# Redesigning a three-helix minibinder against a CBS domain-containing protein

The chemical problem here is a mixed surface. The target offers a binder a long helical face where aromatic and aliphatic side chains lie close to acidic and basic ones. A binder must bury enough greasy surface to hold on, yet leave no charged or polar group without a suitable partner. The two demands compete, often within a turn or two of the same helix.

The target is a CBS domain-containing protein from Actinomycetota, possibly one domain of a longer chain. The binder is a 94-residue minibinder whose three helices all contribute to the modelled interface. Every structure and every change in binding described here is a computational model's prediction, not an experimental observation.

Target sequence: MKVKDIMTKRAVCIGPEASAQEAASKMRREKIGSLLVVNEEGKLLGIVTDRIIALDVAGKGLDPRQAKVNDFMEENIISISPEMDLAKAARLLEELEIRYLPVVRNDEVVGILSVSDIARFVQKFIDSIFVELTERVKKRERERR

Starting binder sequence: DRELRRYIRYLARVLEIMEELREDVEDPEEILELATEIYRLFVILLRFYLRESGGSRRSRRRIRERGRRVKRQYEKLKRLLRRIREEERRRRRR

Backbone model:
């Protein structure tokens, strides 16, 4: 199972010259707490979150209409490949204590992997795995005779 | 935080077990051990989900119904694997 099999393929992005107000407005419209910052070529530059805006813009008394995403985004980003093993990606989320990992191929953002994506996958397929295992064991038993 | 990290750790372990079960694991004892561990982890993860759900009584009810369904399927698999193990013991005595 690979990251690409369950990741969110339409990562919500914003440009580095956008204002904090534009970023917050986009988060509100999309009902999400984070945006990937990408340039015009789709290259990942950073991440901005509602927490970053609250603390580093509002908390510092900056004008959200003037504060540019490029000036306050988190640039120290760990990204992963869409070909990465899903369990390994989950371990990385655990180790880093983060909820999201940008998924990058050839320097371009191709998606985002979240703890919620993994949780939905586990919840969706766990009872089908037991049903499937039961049927496979029954089939093997019949064939051995 | 600590709760989130623990939740992710359990999710990761379930994914690892699912991958192990896809590999050619043939021994009924080993299959039973892995399936039992994944079921135990599922129960733990379900409790996290119920606690984190600020949801309605309907949402909680649906989550509990899913849990009961998974339990029934796990019990079916467990009974089947025990039966196979008993048949193997009888064959070895001959």
């Amino acid at each position: 199972m690979k990251v690409k099999d369950i990741m969110t393929k339409r990562a919500v992005c914003i440009g580095p010259e956008a204002s904090a107000q534009e970023a917050a407005s986009k988060m509100r419209r999309e009902k999400i707490g984070s945006l990937l910052v990408v340039n015009e070529e789709g290259k990942l530059l950073g991440i901005v979150t509602d927490r970053i805006i609250a603390l580093d813009v509002a908390g510092k008394g900056l004008d959200p209409r003037q504060a540019k995403v490029n000036d306050f985004m988190e640039e120290n980003i760990i990204s992963i490949s869409p070909e990465m093993d899903l369990a390994k990606a989950a371990r990385l989320l655990e180790e880093l204590e983060i909820r999201y990992l940008p998924v990058v191929r050839n320097d371009e953002v191709v998606g985002i992997l979240s703890v919620s994506d993994i949780a939905r996958f586990v919840q969706k397929f766990i009872d089908s795995i037991f049903v499937e295992l039961t049927e496979r064991v029954k089939k093997r038993e019949r064939e051995r005779r | 935080d600590r709760e989130l990290r623990r939740y992710i750790r359990y999710l990761a372990r379930v994914l690892e077990i699912m991958e192990e079960l896809r590999e050619d694991v043939e021994d009924p004892e080993e299959i039973l051990e892995l399936a039992t561990e994944i079921y135990r982890l599922f129960v733990i993860l379900l409790r996290f989900y119920l606690r984190e759900s600020g949801g309605s009584r309907r949402s909680r009810r649906r989550i509990r119904e899913r849990g009961r369904r998974v339990k029934r399927q796990y019990e079916k698999l467990k009974r089947l694997l025990r039966r196979i193990r008993e048949e193997e013991r009888r064959r070895r005595r001959r």

In the starting model, binder helix 1 lies along target residues from Leu86 to Val122, helix 2 reaches Phe130 and Ile126, and helix 3 runs from target Asp127 towards Arg144. Each round below is compared with the best design so far, which at first is this starting binder.

## Helix 3 against target Phe130 and Leu133

Our calculations indicate that P28N + Y74F strongly disfavors complex formation with the target. Binder Tyr74, on helix 3, packs against target Phe130 in the starting model, while binder Pro28, on helix 2, has no lasting contact with the target. With both substitutions the model no longer settles on a reliable placement, so there are no new contacts to interpret. The pair cannot be divided from this result, and the starting binder is kept.

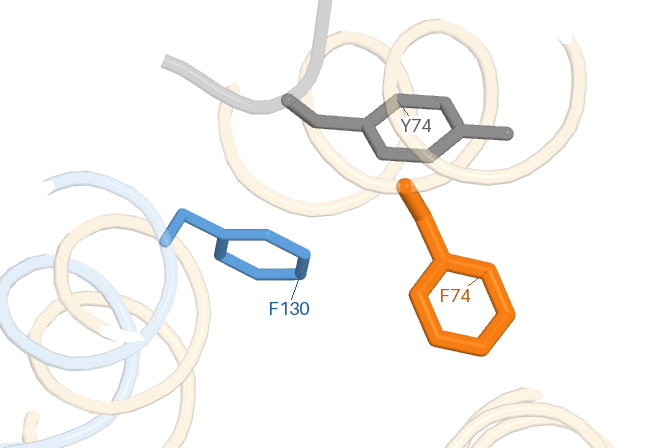
Y74F, laid onto the earlier design's pose beside target Phe130, with the old side chain in gray, the new one in orange and the target residue in blue. Throughout, dashed lines are the polar contacts of just the one model drawn; the text follows the consensus of the predictions, so the two can differ.

When introduced into this binder, L77A is predicted to impair binding to the target severely. Binder Leu77 sits on helix 3 and packs on target Leu133 and Thr134. With alanine there, the model again finds no dependable placement. The likely reason is size: alanine offers much less apolar surface to the target's leucine. The substitution is not carried forward.

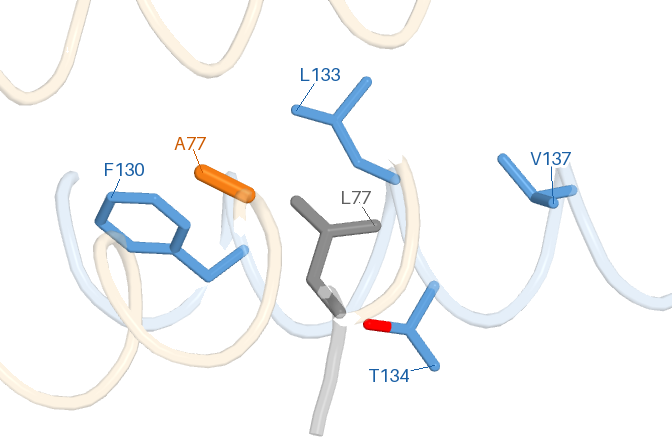
L77A, laid onto the earlier design's pose, with target Phe130, Leu133, Thr134 and Val137.

The binder is changed by Y74F, now on its own. What follows for predicted binding is an impairment, clear but smaller than that of the pair containing P28N. Binder Phe74 still packs on target Phe130, and the complex keeps a definite pose. Nearby, binder Gln73 loses its packing on target Val131, while binder Met18 gains target Phe125, Pro28 gains Arg140, and the backbone of Val25 gains a hydrogen bond to Arg136. Only a hydroxyl has been removed, so that polar group probably matters, although the contacts do not show how. The heavier penalty for the pair hints that P28N adds harm, but it is not tested alone. The best design so far stays as it was.

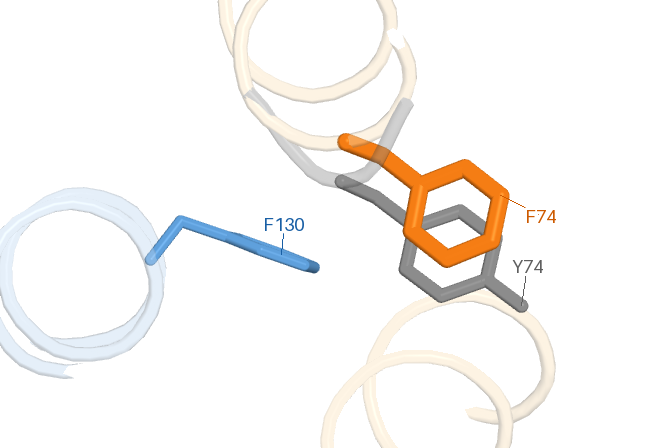
Y74F beside target Phe130.

## The end of helix 1 and the far half of helix 3

Our calculations indicate that R22A strongly disfavors complex formation with the target. Binder Arg22, near the end of helix 1, only grazes target Met1, and Ala22 only grazes target Arg136. Elsewhere, binder Val70 loses its packing on target Asp127. These small shifts do not explain so large a predicted loss, and the cause stays open. Arg22 is retained.

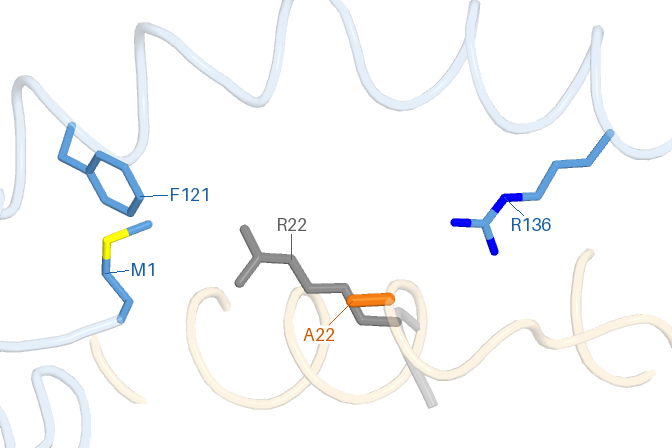
R22A, with target Met1, Phe121 and Arg136.

When introduced into this binder, R13Y + L80A is predicted to impair binding to the target severely. Binder Arg13, on helix 1, makes only slight contact with target Arg91. Binder Leu80, on helix 3, is far more engaged, packing on target Thr134, Val137 and Lys138. The changed binder has no trustworthy pose, and this round alone cannot say which substitution is responsible. Neither is kept.

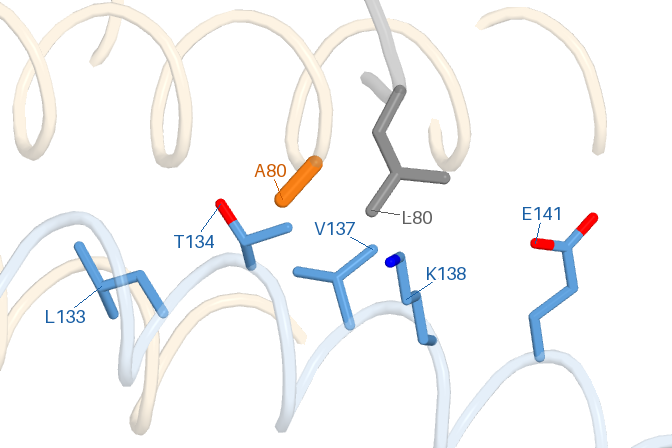
L80A, laid onto the earlier design's pose, with target Leu133, Thr134, Val137, Lys138 and Glu141.

The binder is changed by L15F + Y49T. What follows is no net effect on predicted binding. Binder Leu15, on helix 1, packs on target Leu86, Ala87, Phe121 and Val122; Phe15 keeps all four and adds Ile118. Binder Tyr49, on helix 2, packs on target Gln123, which Thr49 scarcely reaches. A gain at one position may be offsetting a loss at the other, but the pair does not settle that. With no advantage predicted, the best design so far is unchanged.

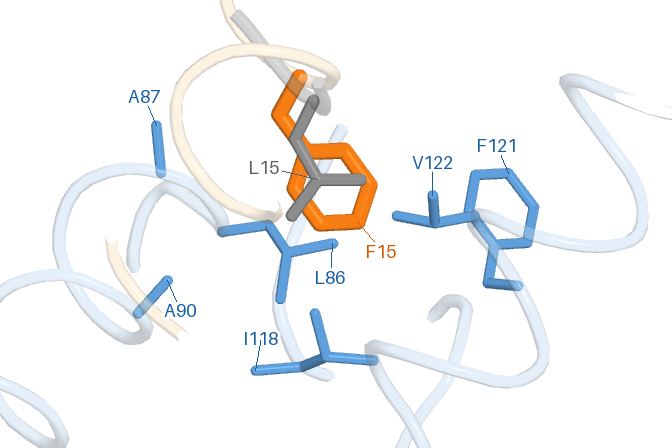
L15F, with target Leu86, Ala87, Ala90, Ile118, Phe121 and Val122.

Our calculations indicate that L80A, tested alone, strongly disfavors complex formation with the target. Losing binder Leu80's packing on target Thr134, Val137 and Lys138 is enough to leave the model without a reliable pose. Alanine is probably too small to replace that apolar contact. This also shows that L80A could account for the earlier failure alongside R13Y, whose own effect remains unknown. Leu80 stays.

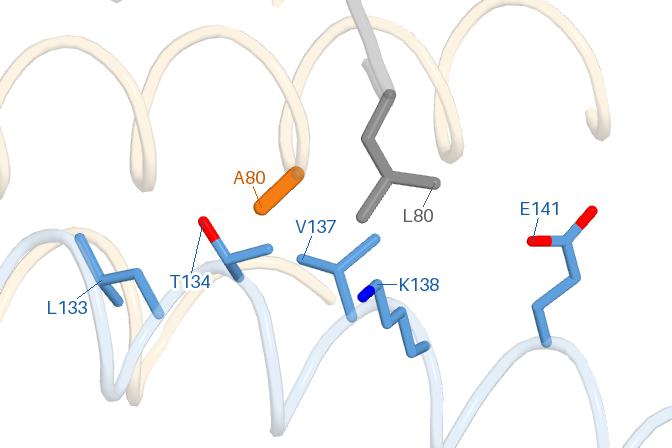
L80A as a single substitution, laid onto the earlier design's pose, with target Leu133, Thr134, Val137, Lys138 and Glu141.

## The start of helix 3, near target Gln123 and Asp127

When introduced into this binder, R66M is predicted to impair binding to the target severely. Binder Arg66, at the start of helix 3, has only a glancing contact with target Gln123, whereas Met66 packs on it properly. The added contact therefore does not bring better predicted binding. Loss of a positive charge in a region that includes acidic target Asp127 is a plausible reason, though the listed contacts do not prove it. Arg66 is retained.

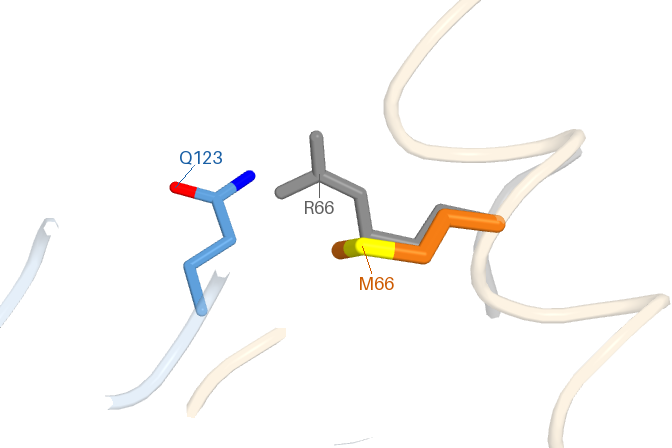
R66M beside target Gln123.

The binder is changed by V70N. What follows for predicted binding is a large enhancement. Binder Val70, on helix 3, packs on target Asp127 and Phe130; Asn70 instead forms a hydrogen bond with Asp127. An amide probably suits a carboxylate better than an aliphatic side chain does. On helix 1, binder Val14 gains packing on target Phe125, and Met18 gains Met1 and Phe125, while Tyr7 loses Ala119. V70N is carried forward, and the binder containing it becomes the best design so far.

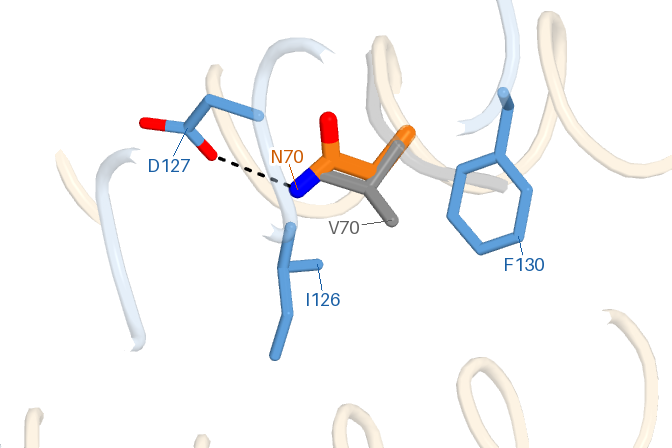
V70N, with target Ile126, Asp127 and Phe130.

## Helix 3 and the outer edge of helix 1

Our calculations indicate that Y74H + L77F strongly disfavors complex formation with the target. Binder His74 still packs on target Phe130. Binder Leu77 now touches target Phe130, Leu133 and Thr134; Phe77 keeps the last two but exchanges Phe130 for Val137. Binder Gln73 gains Phe130 as binder Ile38 loses it. The larger ring at position 77 may fit less well, but histidine's greater polarity could also be at fault, and the pair does not separate them. Neither is kept.

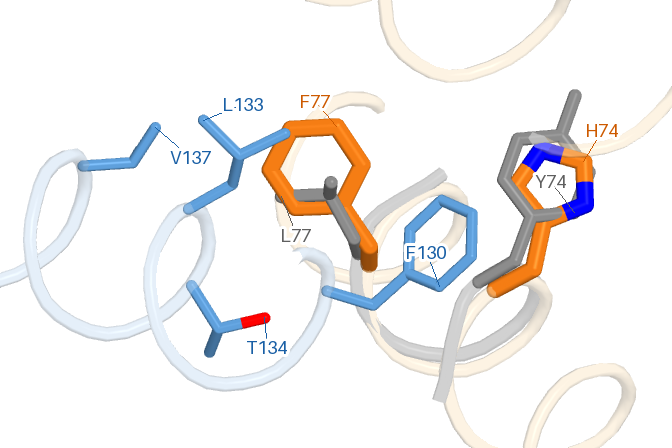
Y74H + L77F, with target Phe130, Leu133, Thr134 and Val137.

When introduced into this binder, I8V + L77A is predicted to impair binding to the target severely. Binder Val8, on helix 1, keeps every contact of Ile8, packing on target Leu93, Glu94 and Val115. Binder Ala77 keeps only a faint touch on target Thr134. Binder Leu80 gains Lys138, and Arg66 loses Gln123. Because L77A alone is also predicted to be very harmful in the starting binder, lost bulk at position 77 is the likelier cause, though I8V is never isolated. The best design so far stands.

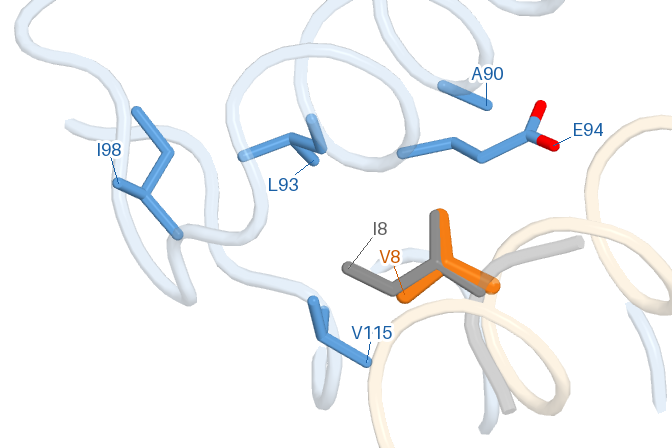
I8V, with target Ala90, Leu93, Glu94, Ile98 and Val115.

## The inner face of helix 1

The binder is changed by M18R + F42Y. What follows for predicted binding is a clear enhancement. Binder Arg18, on helix 1, packs on the same target residues as Met18 did: Met1, Phe121 and Phe125. Binder Tyr42, on helix 2, still packs on target Ile126. The differences lie elsewhere: binder Glu52 gains a salt bridge with target Arg99, Tyr49 gains Ala119 and Asn70 gains Ile126, while Glu19 loses a hydrogen bond to the backbone of Met1 and Glu26 loses Arg140. The new salt bridge may help, but credit cannot be divided between the two substitutions. Both are carried forward in the new best design so far.

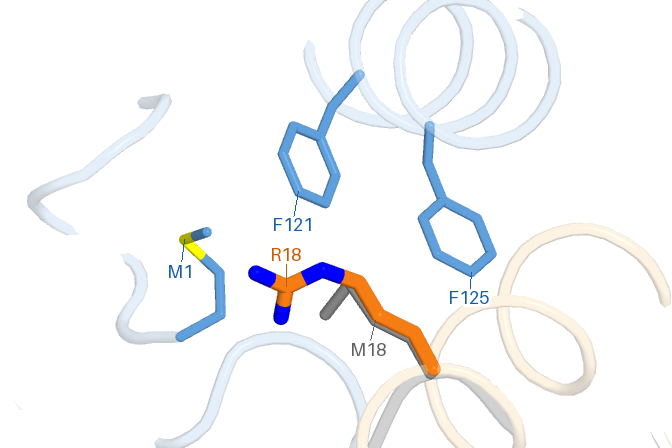
M18R, with target Met1, Phe121 and Phe125.

Our calculations indicate that A12W strongly disfavors complex formation with the target. Binder Ala12, on helix 1, packs on target Ala90 and Arg91; Trp12 keeps only Arg91. Binder Glu16 loses its salt bridge with Arg91, Arg18 loses Met1 and Ile38 loses Phe125. New contacts, including salt bridges from binder Arg69 to target Asp127 and Glu87 to Arg144, do not compensate. Tryptophan is probably too large for this spot. Ala12 is retained.

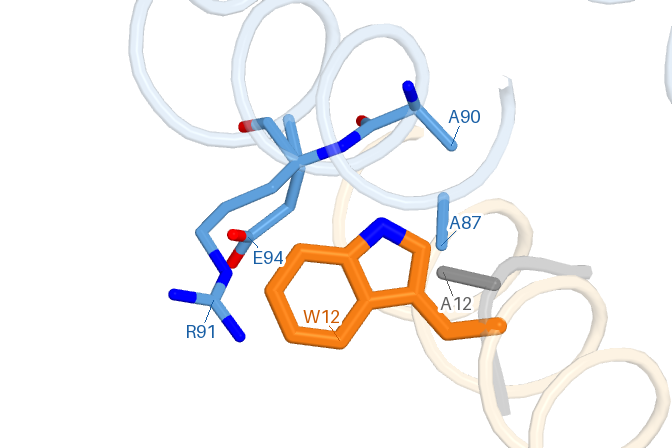
A12W, with target Ala87, Ala90, Arg91 and Glu94.

When introduced into this binder, L15F + A35L is predicted to impair binding to the target severely. Both positions gain contacts: binder Phe15 adds target Ile118 and Phe125, and Leu35, on helix 2, adds Leu133 to Phe130. Yet binder Leu4 loses Ile98, Arg9 loses its salt bridge with Glu94 and Arg18 loses Met1. The added bulk may disturb the surrounding fit. L15F appeared in a neutral pair earlier, which casts some suspicion on A35L without proving it. Neither is kept.

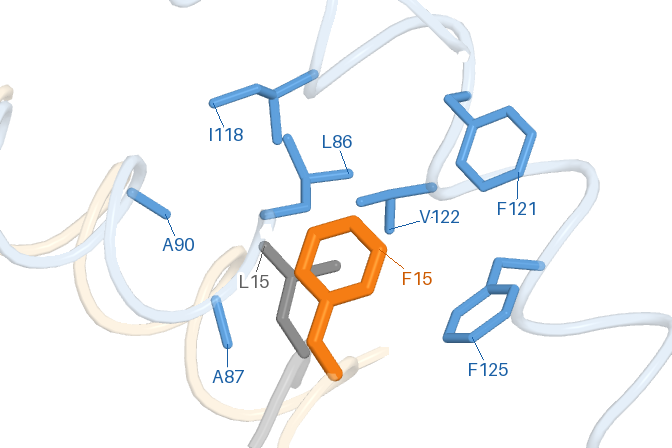
L15F, with target Leu86, Ala87, Ala90, Ile118, Phe121, Val122 and Phe125.

## The acidic edge at target Glu94 to Glu97

The binder is changed by R9K. What follows is no net effect on predicted binding. Binder Arg9, on helix 1, packs on target Glu94 and forms a salt bridge with it; Lys9 keeps the packing but not the salt bridge. Lysine still brings a positive charge to an acidic neighbor, which may be why little changes. Arginine remains in the best design so far.

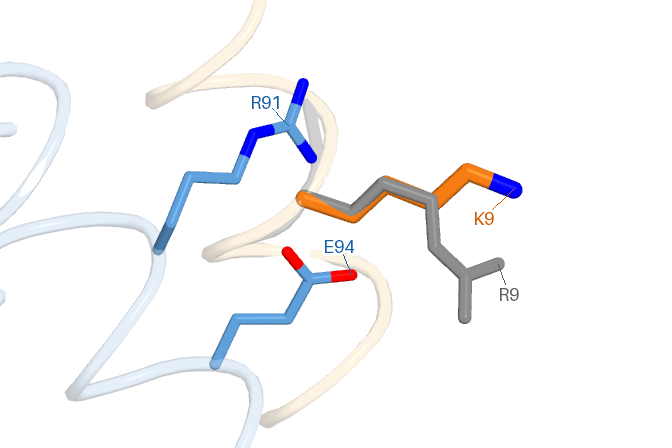
R9K, with target Arg91 and Glu94.

Our calculations indicate that R5K + E23Q is neutral toward complex formation with the target. Binder Arg5, on helix 1, packs on target Glu94 and Glu97 and forms salt bridges with Glu95 and Glu97. Lys5 keeps the packing and the Glu97 salt bridge, loses the one with Glu95, and gains a side-chain hydrogen bond to the backbone of Glu94. Binder residue 23, in a loop, has no lasting target contact as either Glu or Gln. The retained positive charge at position 5 probably explains the small effect. Neither substitution is adopted.

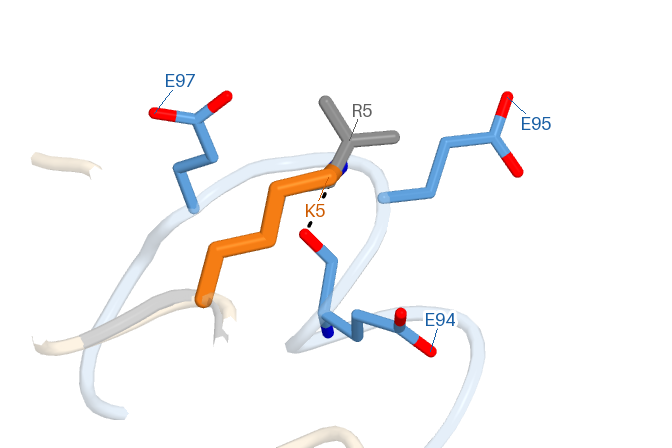
R5K, with target Glu94, Glu95 and Glu97.

## The complete interface

The overall best is the starting binder with V70N, M18R and F42Y, and it is predicted to bind far better than the start. In its confidently modelled complex, binder Asn70 hydrogen-bonds to target Asp127, and Arg66 forms a salt bridge with the same residue.

Final binder sequence: DRELRRYIRYLARVLEIREELREDVEDPEEILELATEIYRLYVILLRFYLRESGGSRRSRRRIRERGRRNKRQYEKLKRLLRRIREEERRRRRR

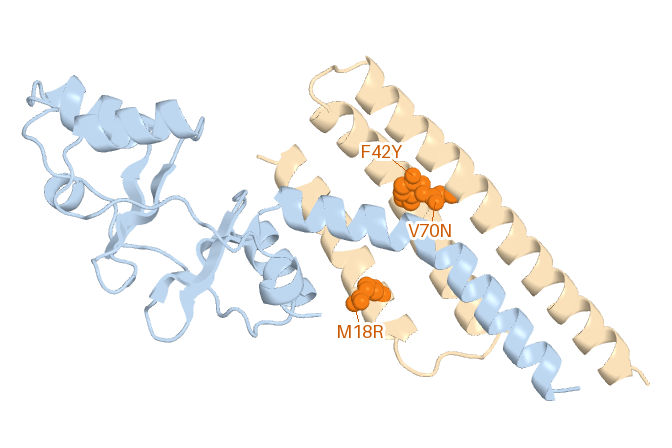
The whole final complex, with the target in pale blue, the binder in pale orange, and the side chains that differ from the start as orange spheres.

## What this target wants from a binder

The predictions favor apolar bulk on helix 3 facing target Phe130, Leu133, Thr134 and Val137. Leucine at binder positions 77 and 80 is the clearest need, since alanine at either is predicted to be very costly. Position 74 favors tyrosine over phenylalanine; histidine is seen only within a harmful pair.

Near target Asp127, they favor polarity and positive charge: asparagine over valine at position 70, and arginine over methionine at position 66. Extra greasy contact is no substitute there. Arginine at position 22 is also favored over alanine, for reasons the contacts leave unclear.

On helix 1, position 12 should stay small where it meets target Ala90 and Arg91. Positions 5 and 9, facing the target's glutamates, appear to accept either arginine or lysine, with position 5 tested only alongside E23Q. Arginine at 18 and tyrosine at 42 are favored as a pair, with their separate merits unknown. Larger side chains at 15 and 35 together are best avoided, though which one does the damage is unresolved. More contacts alone do not ensure better predicted binding.